Researcher: The binder covers a mostly helical surface, with adjoining loops, on a YhcG N-terminal domain-containing protein from Bacteroidota.

The target sequence is: MERALHNIDENLLESIKHIFLNARKNVTQKINQDLILTYWQIGKEIVETEQKNNIDNQTSRQIILNLSKQLTNEIGKGFSRSNLFNMRKFYIEYPNVQTLSGHLGNKPTGI

The starting minibinder, 91 residues long, is: SGLENYTIDQLRQYISWLRTQMHILRIGMPIVNQAKLDHAAPDEDGVSPADRAMVALEEERLASMAEMVEAARAEKNAAQYYLRKKEAASQ

Computed backbone of the complex, before any changes:
């Protein structure tokens, strides 16, 4: 009886761990997808602002420097100049949101 | 139905989709890594407990992105296997 109760407890423990760890993994993957889209959107805002105002490369660097300082102060770390430039570059490589969204979330229809 | 039941055209489309998904994830990972480095950089008072927590979170995100890339690679390899098999059968 004690061995049978111990086996039930171990099986129940492993089942619950599996459910929770799988759920945590799925949430983390969903967060990763949302973060990638967010970085793309930040890059989009930078590039479209530059294009709307005919900003040259030297002025763009100054804008990114100032934006980095203000975002770091108001939101927190993670908005270094290097990282904002990476987000800008990301949008330039993938300017079409439909192409990006189609590759991050959903399998092609019919598969 | 599994990959074995897909047409040659469906398999080629799926392989292309998986390849692009891997590429997009690989572009996003350096951005997460730089955010981690930004949080890990000590200021005058060192690295705050909040910044250390963000580093740990960003490390978990990077590990998860690497797992997503590997899962996509494994699925692509499986799709390529069935594509080659179907192409051989159609010769």
């Amino acid at each position: 009886m004690e061995r049978a109760l111990h086996n039930i407890d171990e099986n129940l423990l492993e089942s619950i761990k599996h459910i929770f760890l799988n759920a945590r993994k799925n949430v983390t993957q969903k967060i990763n997808q949302d973060l990638i889209l967010t970085y793309w959107q930040i890059g989009k805002e930078i590039v479209e602002t530059e294009q709307k105002n005919n900003i040259d490369n030297q002025t763009s660097r100054q804008i990114i420097l100032n934006l980095s300082k203000q975002l770091t102060n108001e939101i927190g770390k993670g908005f270094s100049r290097s990282n904002l430039f990476n987000m800008r570059k990301f949008y330039i490589e993938y300017p079409n949101v439909q192409t990006l969204s189609g590759h991050l979330g959903n399998k092609p229809t019919g598969i | 139905s599994g990959l074995e039941n897909y047409t040659i055209d469906q398999l080629r489309q799926y392989i292309s989709w998986l390849r692009t998904q891997m590429h997009i994830l690989r572009i996003g990972m350096p951005i997460v890594n730089q955010a981690k480095l930004d949080h890990a950089a000590p200021d005058e008072d060192g690295v705050s407990p909040a910044d250390r927590a963000m580093v740990a979170l960003e490390e978990e995100r990077l590990a998860s992105m690497a797992e997503m890339v590997e899962a996509a690679r494994a699925e692509k390899n499986a799709a390529q296997y069935y594509l080659r098999k179907k192409e051989a059968a159609s010769q």

How do they fit together?

Modeller: The structures and binding effects are all a model's predictions, plausible perhaps, but never measured. The binder's first helix runs from the target's C-terminal tail, past H103 and F90, to its K77 to S80 loop. The second helix lies against target Q29, N32, L35 and I36. Each step mutates the running best, initially this starting binder.

Researcher: What comes of V32->E with D38->H, both in the first helix?

Modeller: A predicted loss, so the start stays. Binder E32 gains hydrogen bonds to target S80 and N83, but H38 loses the aspartate's bonds to S80 and its packing against target G78. The new bonds may not make up for the old.

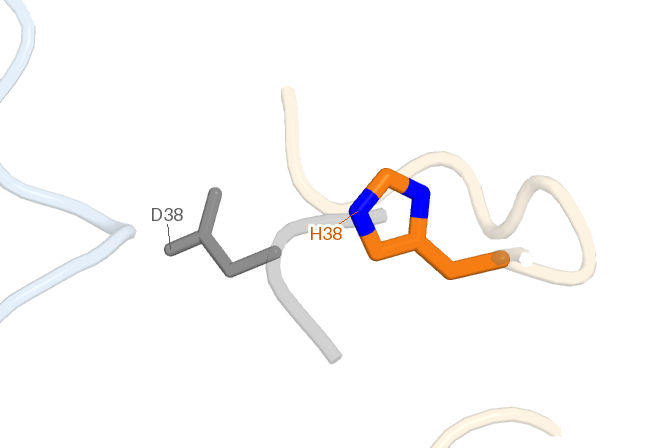
D38->H, with the old binder overlaid on the new pose, the old side chain gray and the new orange; target residues, blue in close-ups, are too distant to appear. Each close-up shows one of several predicted models, with close polar atoms joined by dashes; a bond that most other predictions lack is treated as absent in the text.

Researcher: And V32->I with M65->V, one in each helix?

Modeller: This pair scores above the start and becomes the running best. Binder I32 only grazes target Y39, as valine does, while V65 keeps methionine's contact with target N32 but not I36. Hydrogen bonds appear elsewhere, from binder Q21 to target G105 and H23 to target Y94. Neither mutation can take the credit alone.

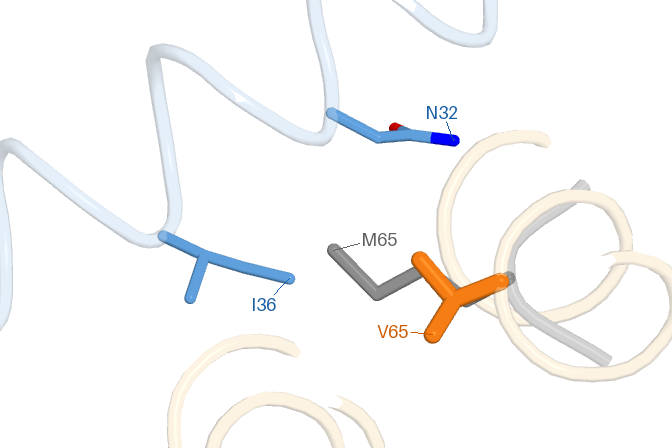
M65->V beside target N32 and I36.

Researcher: What about I31->L in the first helix, with V65->S?

Modeller: Predicted binding is greatly reduced, and the pair is dropped. Like isoleucine, binder L31 rests against target Y39, N86, M87 and F90, while S65 trades packing on target N32 for a hydrogen bond. Leucine's different branching or serine's polarity could matter, but such similar contacts hardly explain so large a loss.

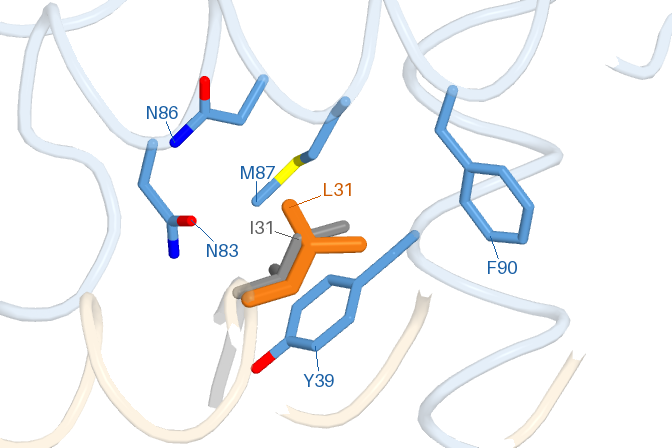
I31->L among target Y39, N83, N86, M87 and F90.

Researcher: How does I32->A fare alone?

Modeller: It scores far below the running best, so isoleucine stays. A faint touch on target Y39 gives way to no lasting contact, which seems too little to account for the result. Hydrophobic bulk here may help seat the binder's helices.

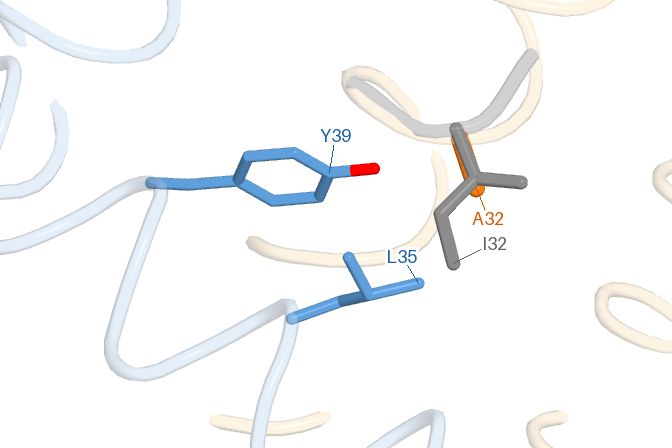
I32->A near target L35 and Y39.

Researcher: What do Y14->R and I27->L do in the first helix?

Modeller: Predicted binding is essentially unchanged, and neither is kept. Binder R14 gives up tyrosine's packing against target K107 and I111, while L27 retains target F90 and Y94 and adds E93. The effects may both be small, or they may cancel.

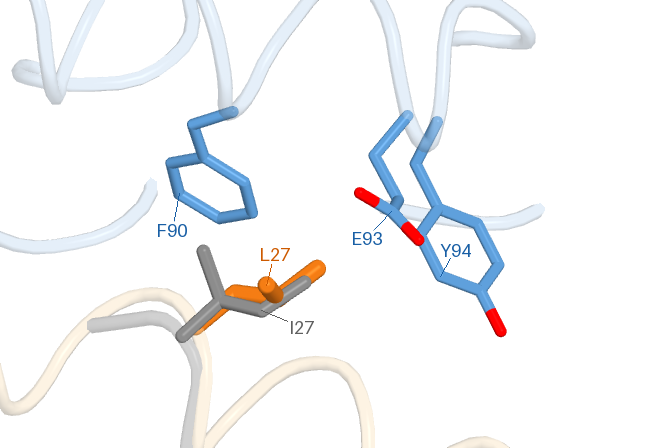
I27->L with target F90, E93 and Y94.

Researcher: And D38->R, with A41->I in the loop between the helices?

Modeller: They are predicted to destabilize the complex severely and are discarded. The binder can no longer be placed reliably, so its new contacts are unknown. Beforehand, binder D38 hydrogen-bonds to target S80, and A41 just brushes target K77. A long, positive arginine may suit that loop poorly, though the bulkier I41 could contribute.

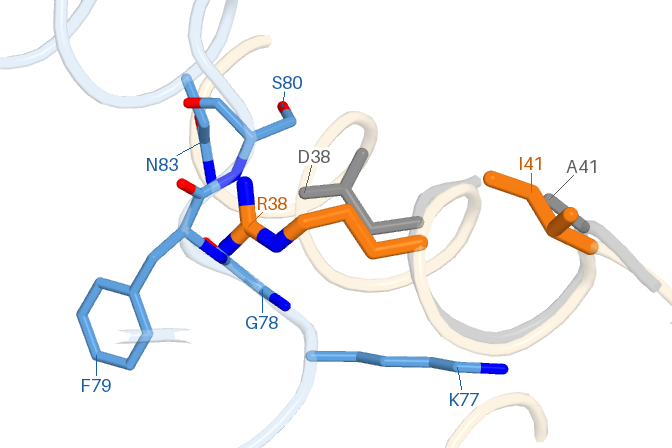
D38->R and A41->I, overlaid on the earlier pose, with target K77, G78, F79, S80 and N83.

Researcher: What follows from L25->M in the first helix and D43->E in the loop?

Modeller: The variant scores level with the running best, which stays. Both original residues make only glancing contact. Binder M25 now leans on target L104, and the longer E43 forms a salt bridge with target K77. Exposed salt bridges often add little because water competes for the charges, which may apply here.

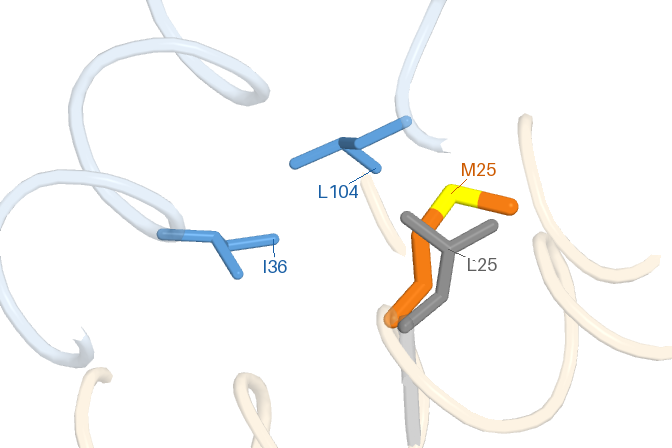
L25->M near target I36 and L104.

Researcher: How about A35->S in the first helix and D51->Q in the second?

Modeller: Predicted binding is reduced, so both are left behind. Binder S35, like alanine, only skims target Y39, G78 and N83. Neutral Q51 loses the aspartate's salt bridge to target K77. That is a plausible cost, even though binder D43 picks up a bridge to the same lysine, but the step doesn't separate the mutations.

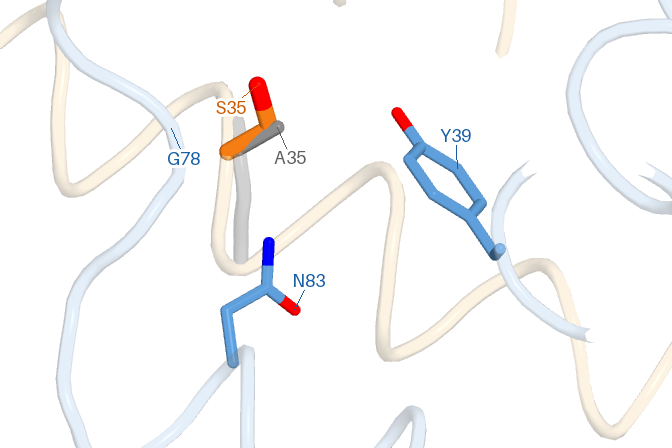
A35->S with target Y39, G78 and N83.

Researcher: What does D38->P do by itself?

Modeller: It brings a predicted loss, and aspartate stays. Proline makes no stable target contact, forfeiting the hydrogen bonds to target S80, and binder H39 comes off target K77. Proline can also distort a helix, but the histidine and arginine variants score lower too, suggesting that aspartate's fit to this loop matters.

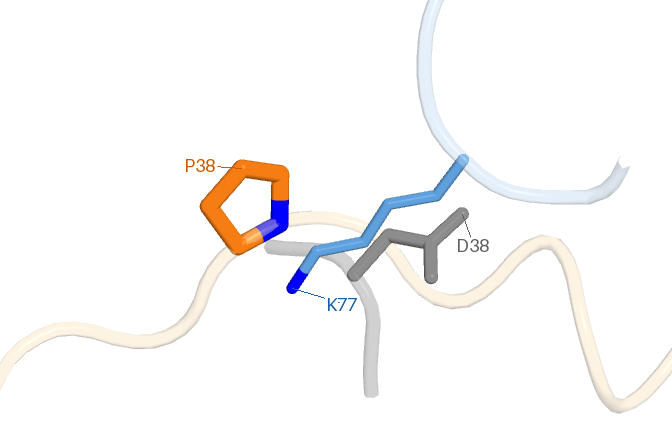
D38->P near target K77, with the old binder overlaid on the new pose.

Researcher: And I31->S alone?

Modeller: A large predicted loss, so it is rejected. Binder I31 nestles among target Y39, N86, M87 and F90, whereas with serine no dependable binding arrangement emerges. A small polar side chain presumably cannot fill that largely hydrophobic pocket.

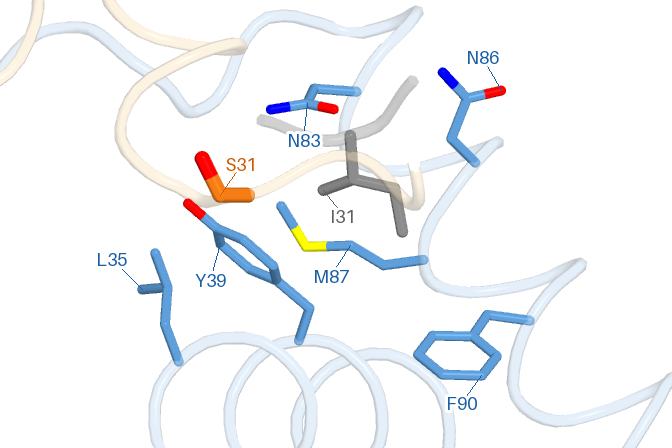
I31->S, overlaid on the earlier pose, among target L35, Y39, N83, N86, M87 and F90.

Researcher: What happens with Q21->R in the first helix?

Modeller: Predicted binding is improved, making this the running best. Binder Q21 hydrogen-bonds to the backbone of target H103 and G105. Arginine keeps those bonds, adds the L104 backbone and lies against H103. A target helix ends here, and its exposed carbonyl oxygens probably suit a positive group able to donate several hydrogen bonds.

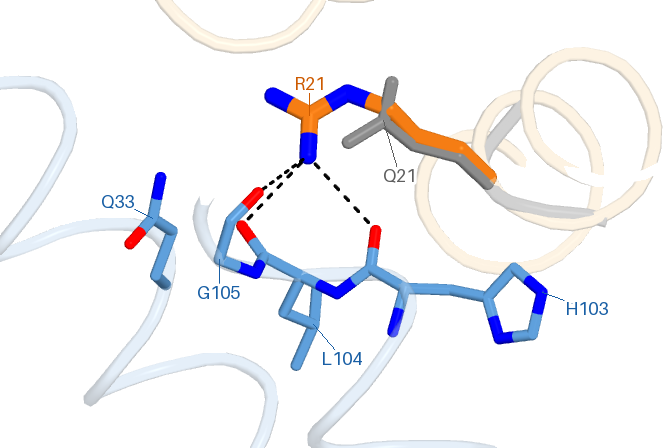
Q21->R with target Q33, H103, L104 and G105.

Researcher: What about L25->F and H39->F in that same helix?

Modeller: There is no clear predicted change, and neither is carried forward. Binder F25 turns leucine's light contact with target I36 and L104 into packing, but binder I24 loses L104. F39 rests on target K77, as histidine does. One hydrophobic contact may simply be replacing another.

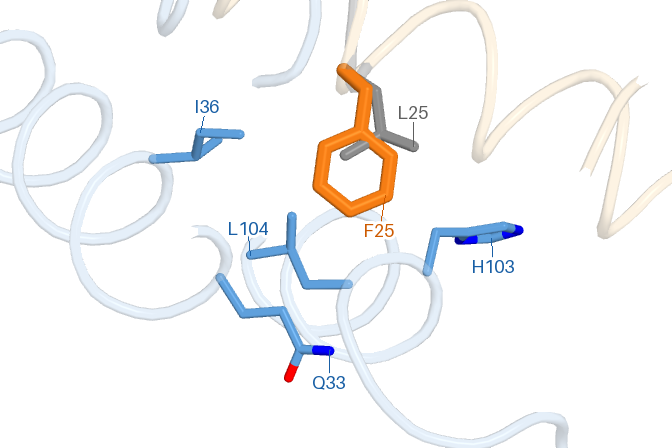
L25->F with target Q33, I36, H103 and L104.

Researcher: How does V65->N compare?

Modeller: It scores below the running best, so valine remains. Packing against target N32 becomes a hydrogen bond, just as with serine. This time the mutation stands alone, suggesting that the site prefers a nonpolar surface to a polar group that must shed water to bond.

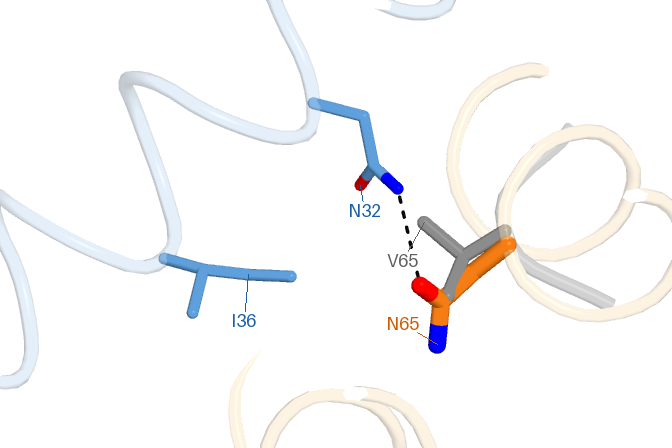
V65->N beside target N32 and I36.

Researcher: And the first-helix neighbours I27->R and G28->L?

Modeller: Together they are predicted to destabilize the complex and are set aside. Binder R27 gains a salt bridge to target E93, but leaves Y94 and approaches the positive K89. Where glycine scarcely reaches the target, L28 presses against its N32, L35, I36 and Y39. Meanwhile binder I24 loses target F90 and L104. The added bulk may lever the helix away from its existing packing.

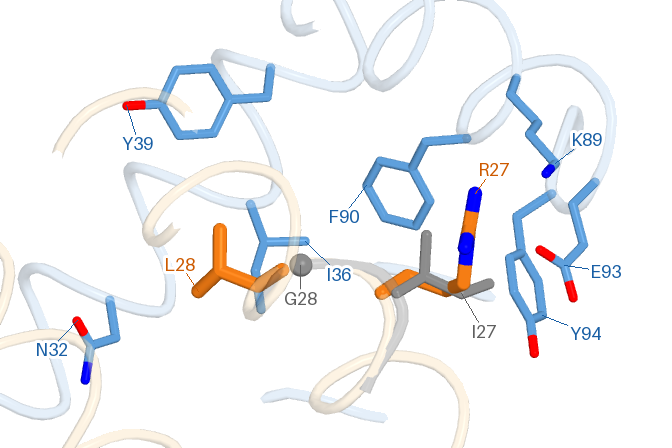
I27->R and G28->L with target N32, I36, Y39, K89, F90, E93 and Y94.

Researcher: What is the result of I24->T, in the first helix, with D51->T?

Modeller: Predicted binding falls sharply, and the running best stands. Binder I24 spans target F90, Y94, L100, H103 and L104, but the smaller, more polar threonine holds only the leucines. T51 also loses the salt bridge to target K77. Either change could be costly.

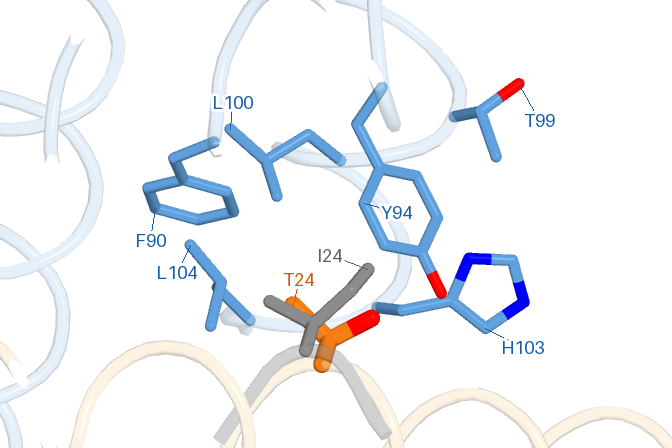
I24->T among target F90, Y94, T99, L100, H103 and L104.

Researcher: And I24->M with I31->Q?

Modeller: This step scores far below the running best and is not kept. The binder shifts on the target. M24 moves to target I36, Y39, N86 and F90, much of the pocket that I31 otherwise fills, while Q31 merely brushes target K77. As with serine, a polar residue at 31 may fail to anchor the helix, although methionine could share the blame.

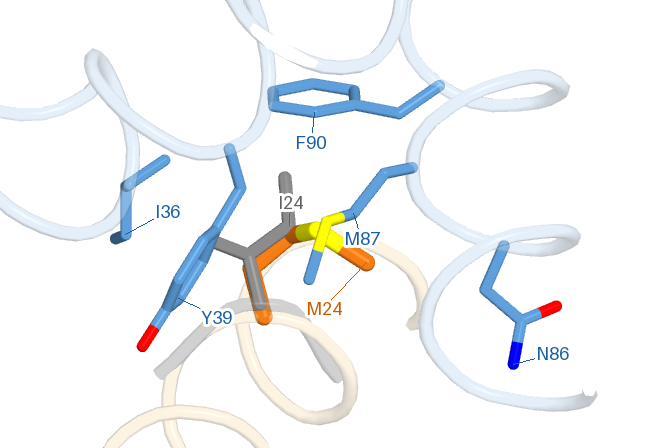
I24->M with target I36, Y39, N86, M87 and F90, the old binder overlaid on the new pose.

Researcher: What do I27->T and P30->K do in the first helix?

Modeller: They are predicted to stabilize the complex, and both join the running best. The contacts don't explain why. Binder T27 keeps target F90 but loses E93 and Y94, and K30 sits near the like-charged target K89, where proline lightly touches target N83 and N86. Removing a proline may steady the helix, but that mutation is never seen alone.

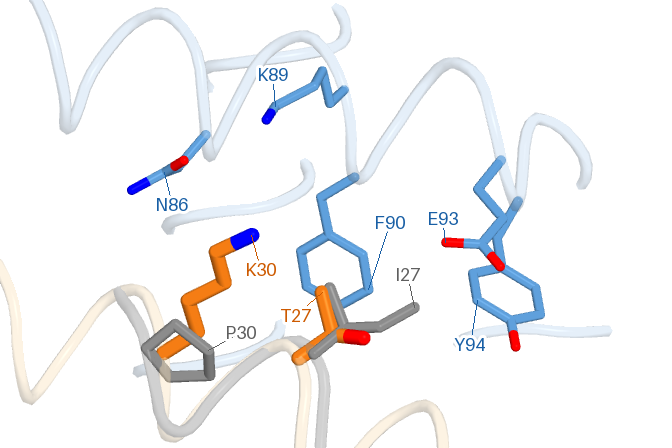
I27->T and P30->K with target N86, K89, F90, E93 and Y94.

Researcher: How about Q13->R, early in the first helix?

Modeller: Predicted binding stays about the same, so glutamine is retained. Binder R13 turns a marginal contact with target I111 into packing, while binder Y6 loses hydrogen bonds to target K107 and I111. Contacts along the tail seem to rearrange without net benefit.

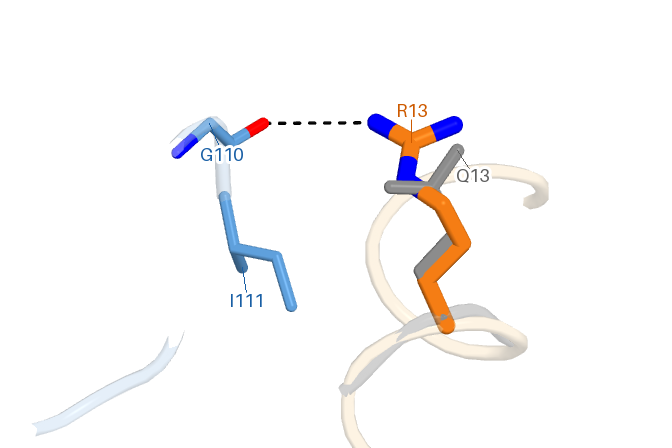
Q13->R near target G110 and I111.

Researcher: Which design is best overall?

Modeller: The one carrying Q21->R, I27->T, P30->K, V32->I and M65->V. It scores far above the start, and its interface is predicted with confidence.

Its sequence is: SGLENYTIDQLRQYISWLRTRMHILRTGMKIINQAKLDHAAPDEDGVSPADRAMVALEEERLASVAEMVEAARAEKNAAQYYLRKKEAASQ

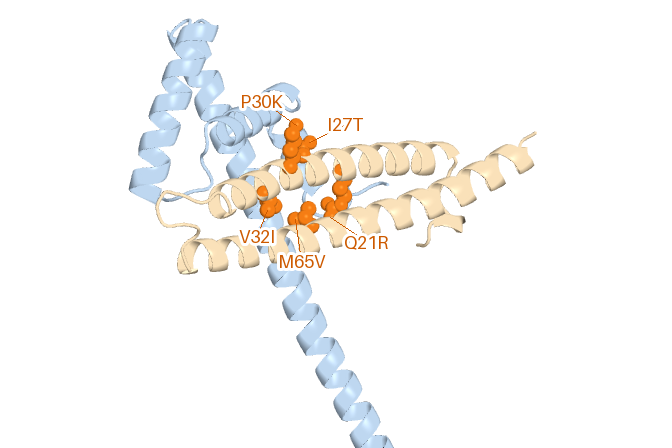
The whole final complex, with the target pale blue, the binder pale orange and side chains that differ from the start as orange spheres.

Researcher: So what does this target want from a binder?

Modeller: The predictions favor a hydrophobic centre, with binder I31 against target Y39, M87 and F90, and binder I24 among target F90, Y94, L100 and L104. The evidence is firmer for 31, since 24 changes only in pairs. They also favor isoleucine over alanine at binder position 32, and nonpolar valine over asparagine at 65.

Around that centre they favor well-placed charged side chains: binder R21 at the backbone of target H103 to G105, D38 at target S80 and, judging from paired mutations, D51 at target K77. Binder T27 and K30 are favored together, while positions 13, 14, 25, 39 and 43 appear tolerant of the substitutions tried.

The predictions argue against polar residues at binder positions 31 and 65, against replacing D38 and, less certainly, against shrinking 24 or combining arginine at 27 with bulk at 28. Extra hydrogen bonds or packing do not reliably bring a predicted gain, especially when existing contacts are lost in exchange.